# Fitting a minibinder to a minor tail protein

The starting design is a 93-residue minibinder that lays its third and fourth helices against a helix of its target, a bacterial minor tail protein. The target sequence may represent just one domain of that protein.

Target: MPKMTNAFREAVAVAATGQGSWISLHTADPTTVGNNEVTGGSPAYARKQTTWTAGSSDGTVVGTEVEFDVPAGTFTHISCWTAVTGGTFQWSQSISGTTFPGQGKLRITPMFSVPQGV

Starting design: LHKIYEHMAELESLKPSERGKIIRVLRKLAKEMRKEFPDNFDVMILAGALEKFAKIFEEIESEKDLKNLVKNLKLFAKSLEAFFKEMEEEASQ

A model of the two together, with the target as the first chain:
């Protein structure tokens, strides 16, 4: 990673998160196109909207916690999109793998961080 | 740099009902940033982000999502202002 000022890191993080606020959940790597999004469940899975906040100039933007209704499965990634359905893929990231043996509720606090270089 | 601050202030004042003007100001700001700092990697990256916002504004269909996008854009405009202020301070040391 390049060395960056804190103001630049924060601006990049705000730009990356600001283009979309809809968070999706995935059972495997979404790649750069949003593969492996959860489907089904009763209550049915749907993308959830977060609200992004910028804090101190530290390269990190945090979204409000979202709660997914999920069917049985193992959930390993989230992605960010411009819309609740369809829309434009923005980014994805891994999360700690979480396994539900049946229908449940999974809470995620999304965060985007631009790391400092060495 | 005066024109860049003018455009950032304009973005911070725009409302969701002004989508067309938001898109035009975004592209104008990106153009001015590239013109004034053509060899600055960080500025060129941030100008690209403005253009991407403009494309998203063109494509967004939901009024709720448009309002949220404007909110996020204002956060970006504030972070961009902080970036240029820090850059000015470094130049004056």

At one end of the interface, the binder's D42, I45, L46 and F83 gather around the target's F8. In the middle, the binder's F76 covers the target's A11, V14 and A15. At the other end, polar binder side chains hydrogen bond to the target's G18, Q19, S21 and W22.

Every structure here is a prediction, and every effect on binding is computed from those models rather than measured. Each design makes one replacement in the running best, which begins as the starting design.

## The middle of the interface and its polar end

Q: The binder's A49, on helix 3, only grazes the target's A15 and Q19. What does A49→F do?

A: Predicted affinity is higher, and this design becomes the running best. The new ring rests on the target's V12 and A15, probably covering nonpolar surface that alanine is too short to reach.

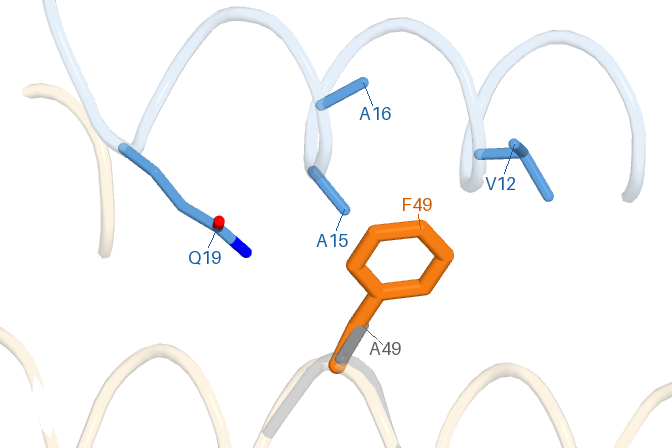
A49→F beside the target's V12, A15, A16 and Q19, with the old side chain in gray, the new one in orange and target residues in blue. Each close-up shows one of several predicted models, with close polar atoms joined by dashes; the discussion ignores those that don't recur across predictions.

Q: On helix 4, the binder's D65 hydrogen bonds to the target's W22. How does D65→P fare?

A: It underperforms badly in silico. Proline makes no consistent target contact, and the binder's F53, I56 and L69 lose contacts too, while its L75 gains some. Proline cannot replace the side-chain hydrogen bond and may also distort the helix, shifting how the binder sits.

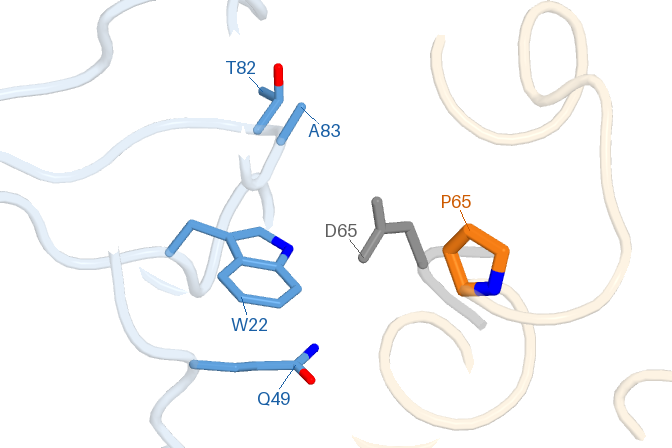
D65→P with the target's W22, Q49, T82 and A83.

Q: The binder's N72 lies against the target's G18 and hydrogen bonds to both its backbone and the target's S21. What happens with N72→Q?

A: Predicted affinity is much lower. Glutamine touches the target's G18 and W52 but forms neither bond. Its extra methylene probably carries the same amide group out of position.

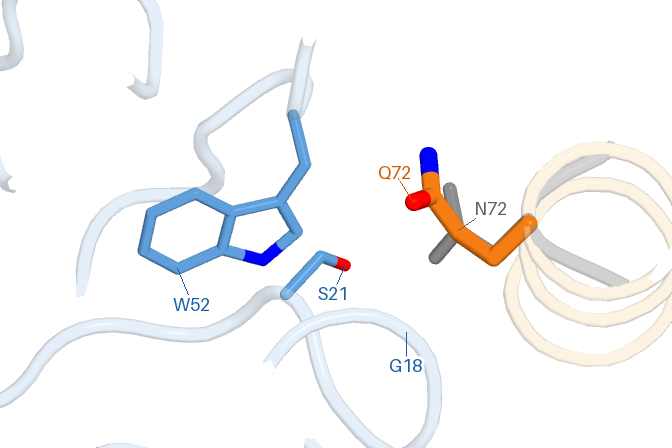
N72→Q with the target's G18, S21 and W52.

Q: The binder's I56, on helix 3, leans on the target's Q19 and T82. What comes of I56→F?

A: The design underperforms by a wide margin in silico. The ring meets the same target residues, but the binder's L69 loses the target's Q19 as its L75 picks up contacts elsewhere. Extra bulk at this polar edge may nudge the helices out of place.

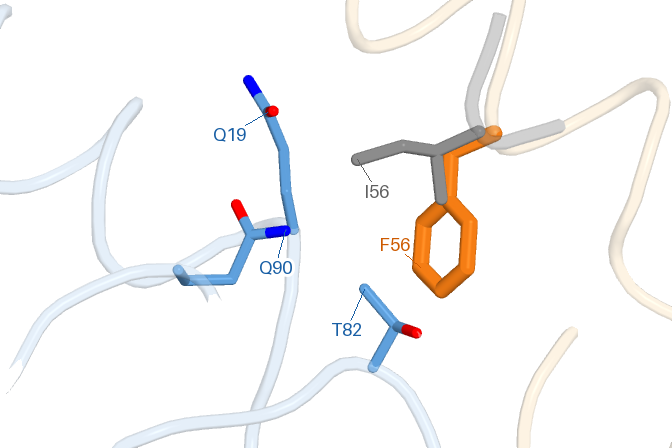
I56→F with the target's Q19, T82 and Q90.

Q: What about I56→N, replacing that same isoleucine against the target's Q19 and T82?

A: This one outperforms the running best in silico and takes over, so N56 joins F49. Asparagine hydrogen bonds to the backbone of the target's Q19. The site seems to suit a compact polar group better than either hydrophobic side chain.

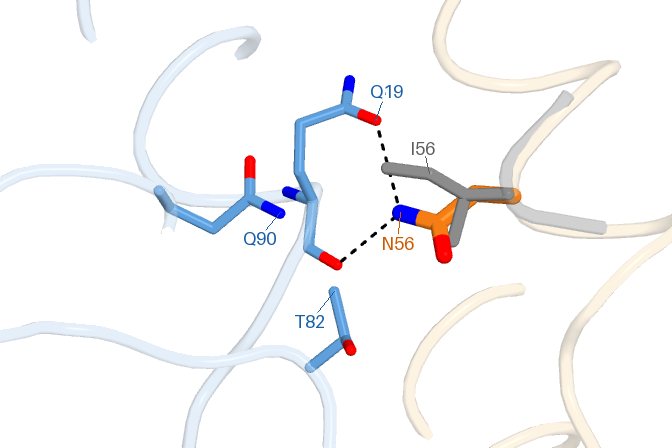
I56→N with the target's Q19, T82 and Q90.

## Both ends of the target's helix

Q: The binder's D42, on helix 3, sits against the target's F8. What is the effect of D42→S?

A: Predicted affinity is essentially unchanged, and the running best keeps D42. Serine also touches the target's F8, which suggests that this contact needs no negative charge.

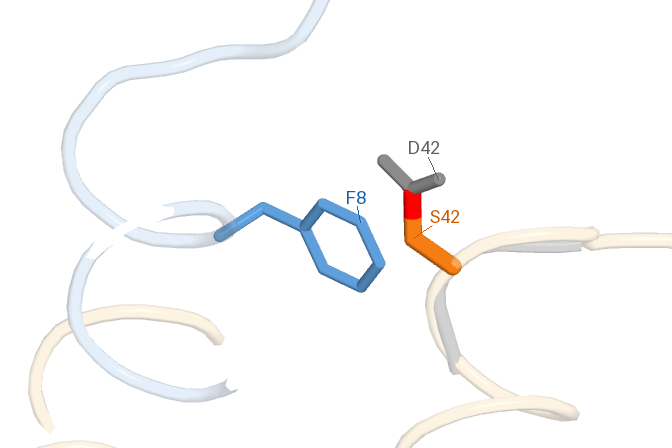
D42→S beside the target's F8.

Q: How does N72→D go, at the binder asparagine that bonds to the target's G18 backbone and S21?

A: It leaves predicted affinity far lower. Aspartate stays against the target's G18 but makes neither hydrogen bond. The binder's N68 switches from the target's S21 to its Q49, and the binder's L69 loses the target's Q19.

Aspartate has nearly asparagine's shape, but it is charged and lacks a hydrogen bond donor. Taken with the glutamine result, this suggests that the site needs both an amide and the right reach.

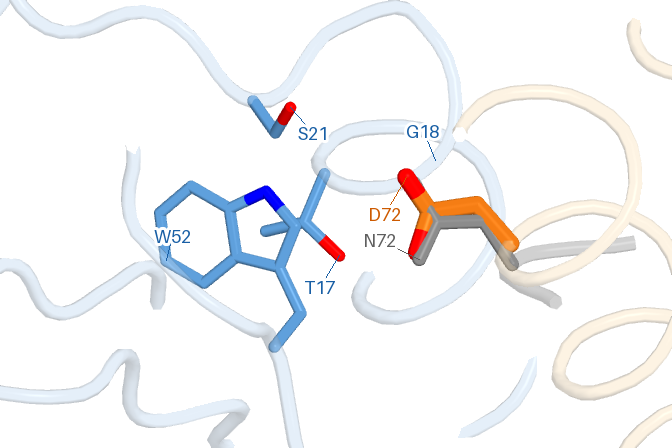
N72→D with the target's T17, G18, S21 and W52.

Q: The binder's L69, on helix 4, rests against the target's Q19. What follows from L69→A?

A: The design underperforms in silico. Alanine has no lasting contact with the target, so trimming the leucine probably leaves a gap beside the target's Q19.

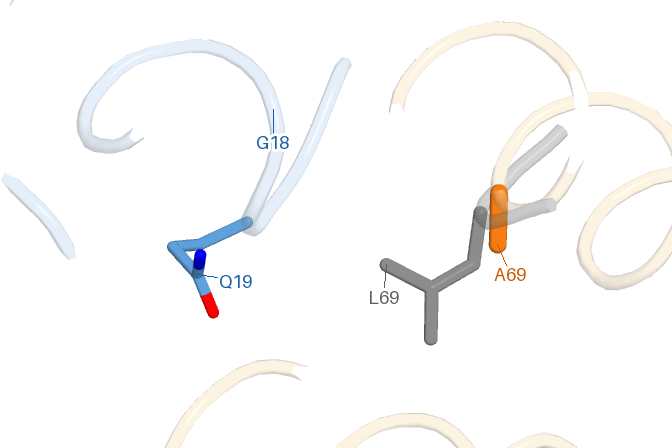
L69→A with the target's G18 and Q19.

Q: The binder's I45, on helix 3, touches the target's F8. Where does I45→T leave the design?

A: It is about level with the running best in silico, and I45 stays. Threonine preserves the contact. Like isoleucine it branches close to the backbone, and it may offer the target's ring enough of the same surface.

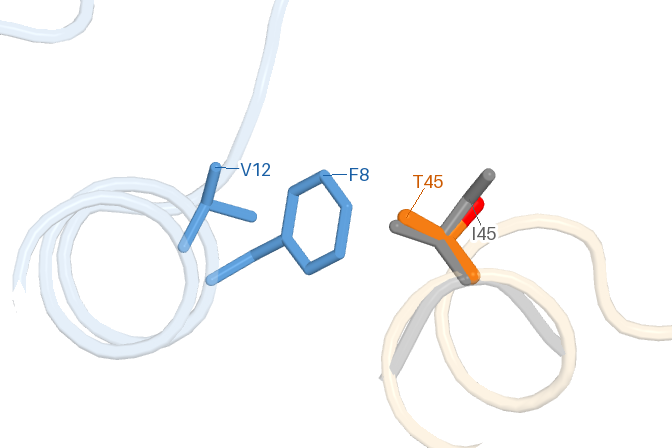
I45→T with the target's F8 and V12.

## Along the face from F8 to Q19

Q: The binder's F53, on helix 3, spans the target's A15, G18 and Q19. What does F53→N do?

A: Predicted affinity is sharply lower. Asparagine merely brushes the target's Q19, while the binder's L69 loses that residue and its F76 loses the target's A11. Alanine and glycine leave a shallow patch on the target's helix, which a broad ring can probably fill far better than a short amide.

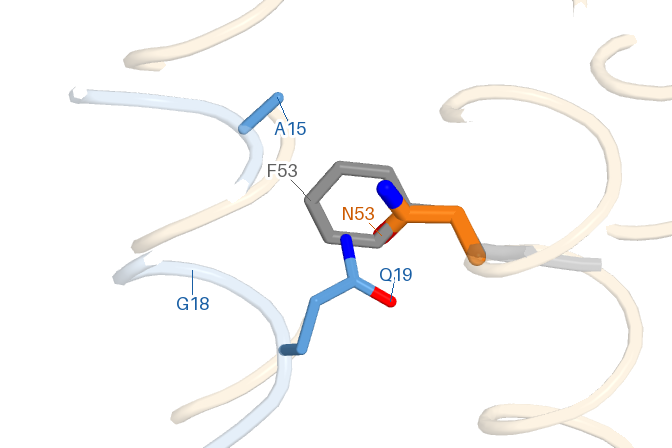
F53→N with the target's A15, G18 and Q19.

Q: The binder's L46, on helix 3, meets the target's F8 and A11. How does L46→E turn out?

A: In silico, it underperforms heavily. Glutamate keeps the target's F8 but not A11, and the binder's S79 and F83 lose the target's V14 and A7, respectively. A charge is likely costly among these nonpolar groups, where it gives up water without gaining a partner.

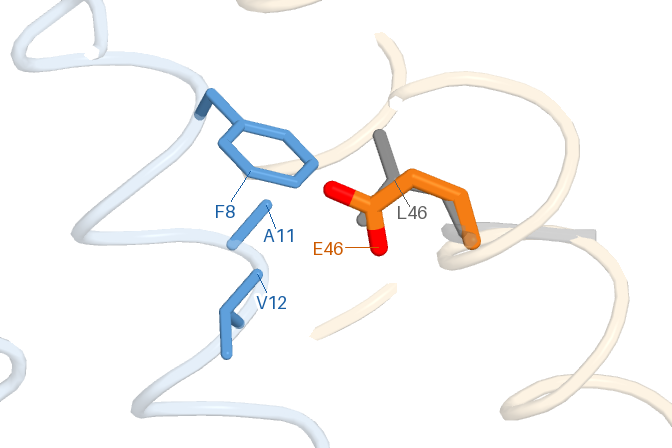
L46→E with the target's F8, A11 and V12.

Q: In the running best, the binder's K52 lies along the target's Q19 and hydrogen bonds to its Q90. What happens with K52→G?

A: The result is a much lower predicted affinity. Glycine scarcely reaches the target's Q19, and the bond to Q90 is gone. Losing the long side chain is the likely cause, and glycine's flexibility may also weaken helix 3.

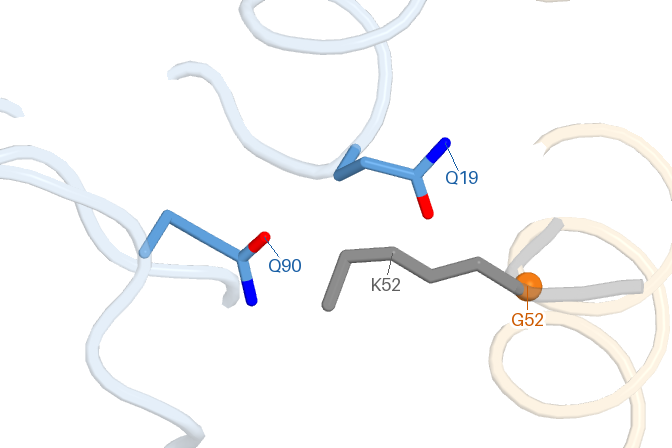
K52→G with the target's Q19 and Q90.

Q: The binder's F76, on helix 4, covers the target's A11, V14 and A15. What comes of F76→V?

A: This design underperforms the running best by a long way in silico. Valine retains only the target's V14. The binder's L46, F49 and D65 gain contacts, while its N56 loses the backbone bond to the target's Q19. Valine is hydrophobic, but it appears too small to reach the target's alanines.

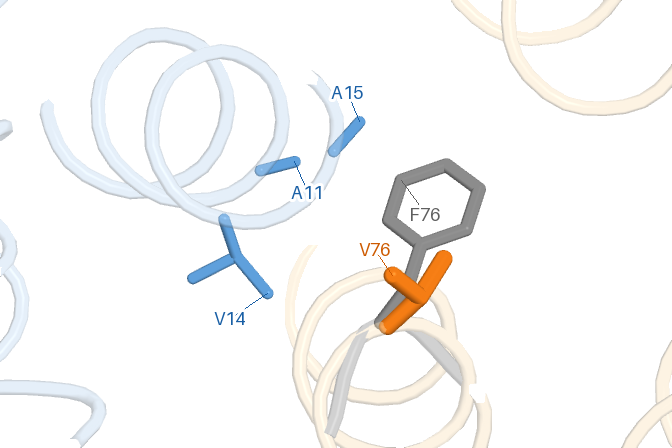
F76→V with the target's A11, V14 and A15.

Q: The binder's G48, on helix 3, has no regular contact with the target. What does G48→A do?

A: Predicted affinity hardly moves, and G48 remains. Alanine does not engage the target either, although the binder's D65 settles against the target's W22. Alanine generally favors helices more than glycine does, but no clear benefit shows here.

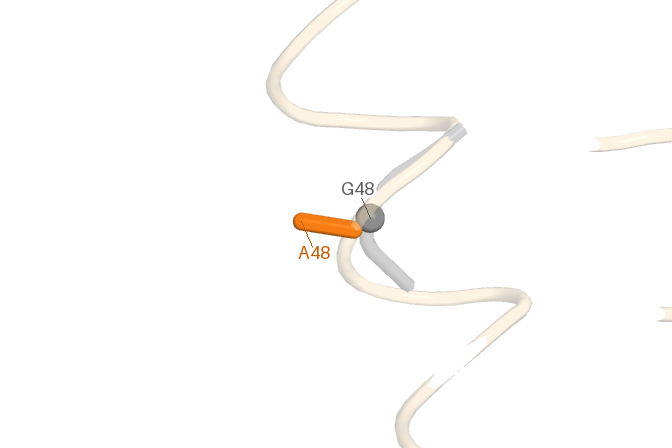
G48→A, with no target residue near enough to be drawn.

Q: How does F53→Q fare, replacing the binder ring that lies over the target's A15, G18 and Q19?

A: Predicted affinity is far lower. Glutamine forms a hydrogen bond to the backbone of the target's G18, but the ring's packing disappears, and the binder's N56 and L69 lose their contacts with the target's Q19. As with asparagine, a polar amide seems a poor trade for a broad nonpolar surface, even when it finds a partner.

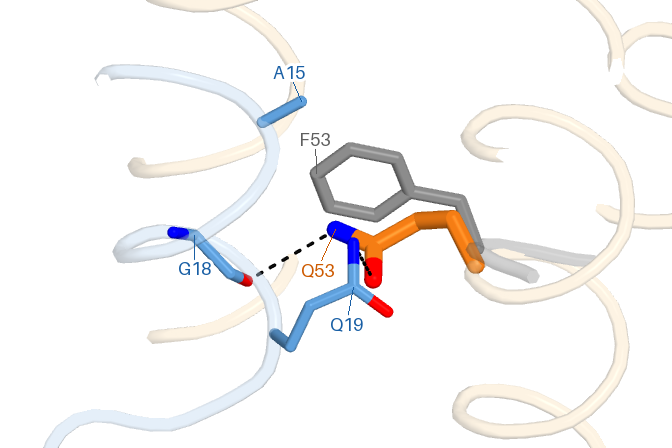
F53→Q with the target's A15, G18 and Q19.

## The margins of helix 3

Q: The binder's E59 just skims the target's T88. What is the effect of E59→K?

A: The design outperforms in silico and becomes the running best, adding K59 to F49 and N56. Lysine also only skims the target's T88, and the binder's N56 now bonds to the target's Q19 without using its backbone. These contacts do not explain the gain, though the charge reversal might act over a longer range.

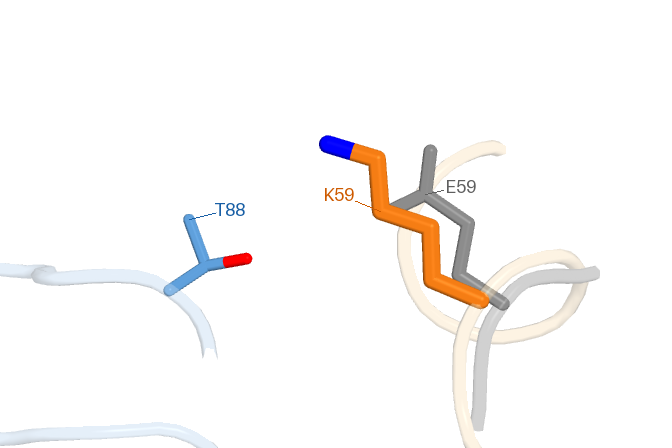
E59→K near the target's T88.

Q: The binder's K52 still lies along the target's Q19 and bonds to its Q90. What does K52→T do?

A: Predicted affinity is lower. Threonine keeps the target's Q19 but loses the bond to Q90. The binder's F49 and S79 also lose the target's A16 and V14, respectively, while its D65 gains packing against the target's W22. Both threonine and glycine fall short of the target's Q90, so lysine's reach probably matters.

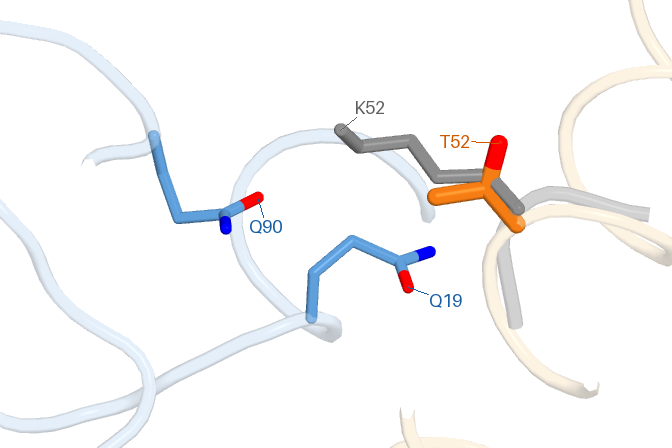
K52→T with the target's Q19 and Q90.

Q: What happens with I45→P, at the binder isoleucine touching the target's F8?

A: It underperforms in silico, even though proline still touches that ring. Since threonine is tolerated here, the likelier problem is the backbone: proline lacks the amide hydrogen used in helical bonding and may strain helix 3.

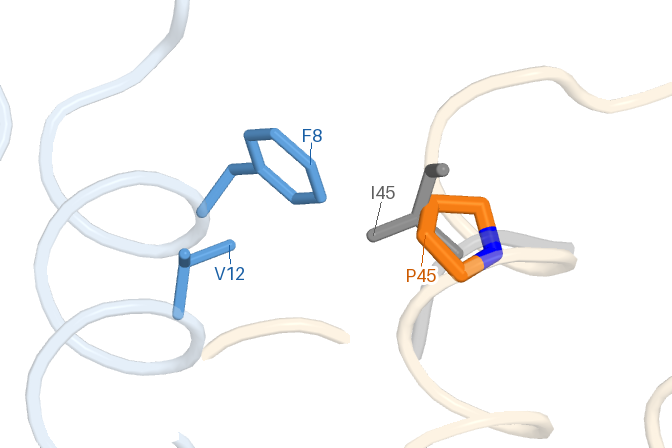
I45→P with the target's F8 and V12.

Q: The binder's N56 hydrogen bonds to the target's Q19. How does N56→S turn out?

A: Serine gives a lower predicted affinity. It also bonds to the target's Q19, but the binder's K52 loses its bond to the target's Q90, and its F49 and S79 lose the target's A16 and V14. A shorter side chain may hold that bond only at some cost to the surrounding fit. Of the residues tried here, asparagine seems to balance size and polarity best.

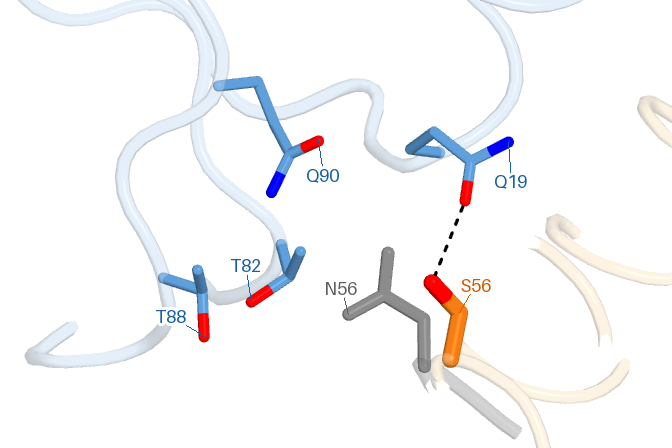
N56→S with the target's Q19, T82, T88 and Q90.

## The whole complex

The best design overall carries A49→F, I56→N and E59→K, all on helix 3. Its predicted affinity is much higher than the starting design's, and its interface is modelled with confidence.

Final design: LHKIYEHMAELESLKPSERGKIIRVLRKLAKEMRKEFPDNFDVMILAGFLEKFAKNFEKIESEKDLKNLVKNLKLFAKSLEAFFKEMEEEASQ

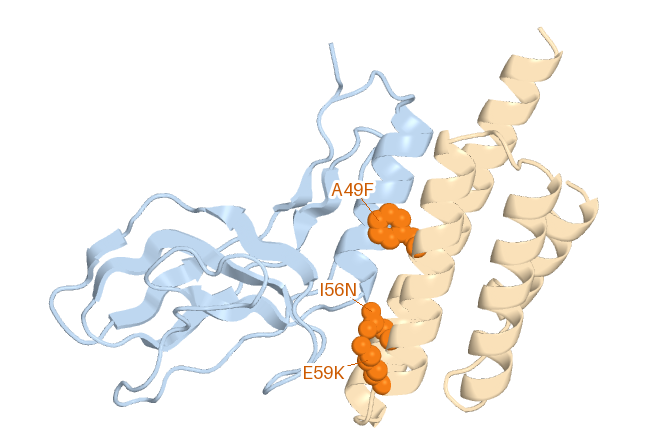
The final complex, with the target in pale blue, the binder in pale orange and the side chains that differ from the start as orange spheres.

## What this target wants

The predictions favor large nonpolar side chains over the small residues of the target's helix. The binder's F49 covers the target's V12, A15 and A16, its F53 covers A15, G18 and Q19, and its F76 covers A11, V14 and A15. Leucines at binder positions 46 and 69 extend this surface toward the target's F8 and Q19.

At the polar end, they favor side chains with the right reach. On the binder, that means asparagine at 72 for the target's G18 backbone and S21, asparagine at 56 for its Q19, lysine at 52 for its Q90 and aspartate at 65 for its W22, though the last is compared only with proline. Lysine is also preferred to glutamate at binder position 59, for reasons that remain unclear.

There is some freedom at the margins, where the binder tolerates serine at 42, threonine at 45 and alanine at 48. The models argue against proline at 45 or 65, a negative charge at 46 or 72, an amide at 53 or a ring at 56. They also disfavor shrinking the side chains at 52, 69 or 76, shortening N56 to serine and lengthening N72 to glutamine.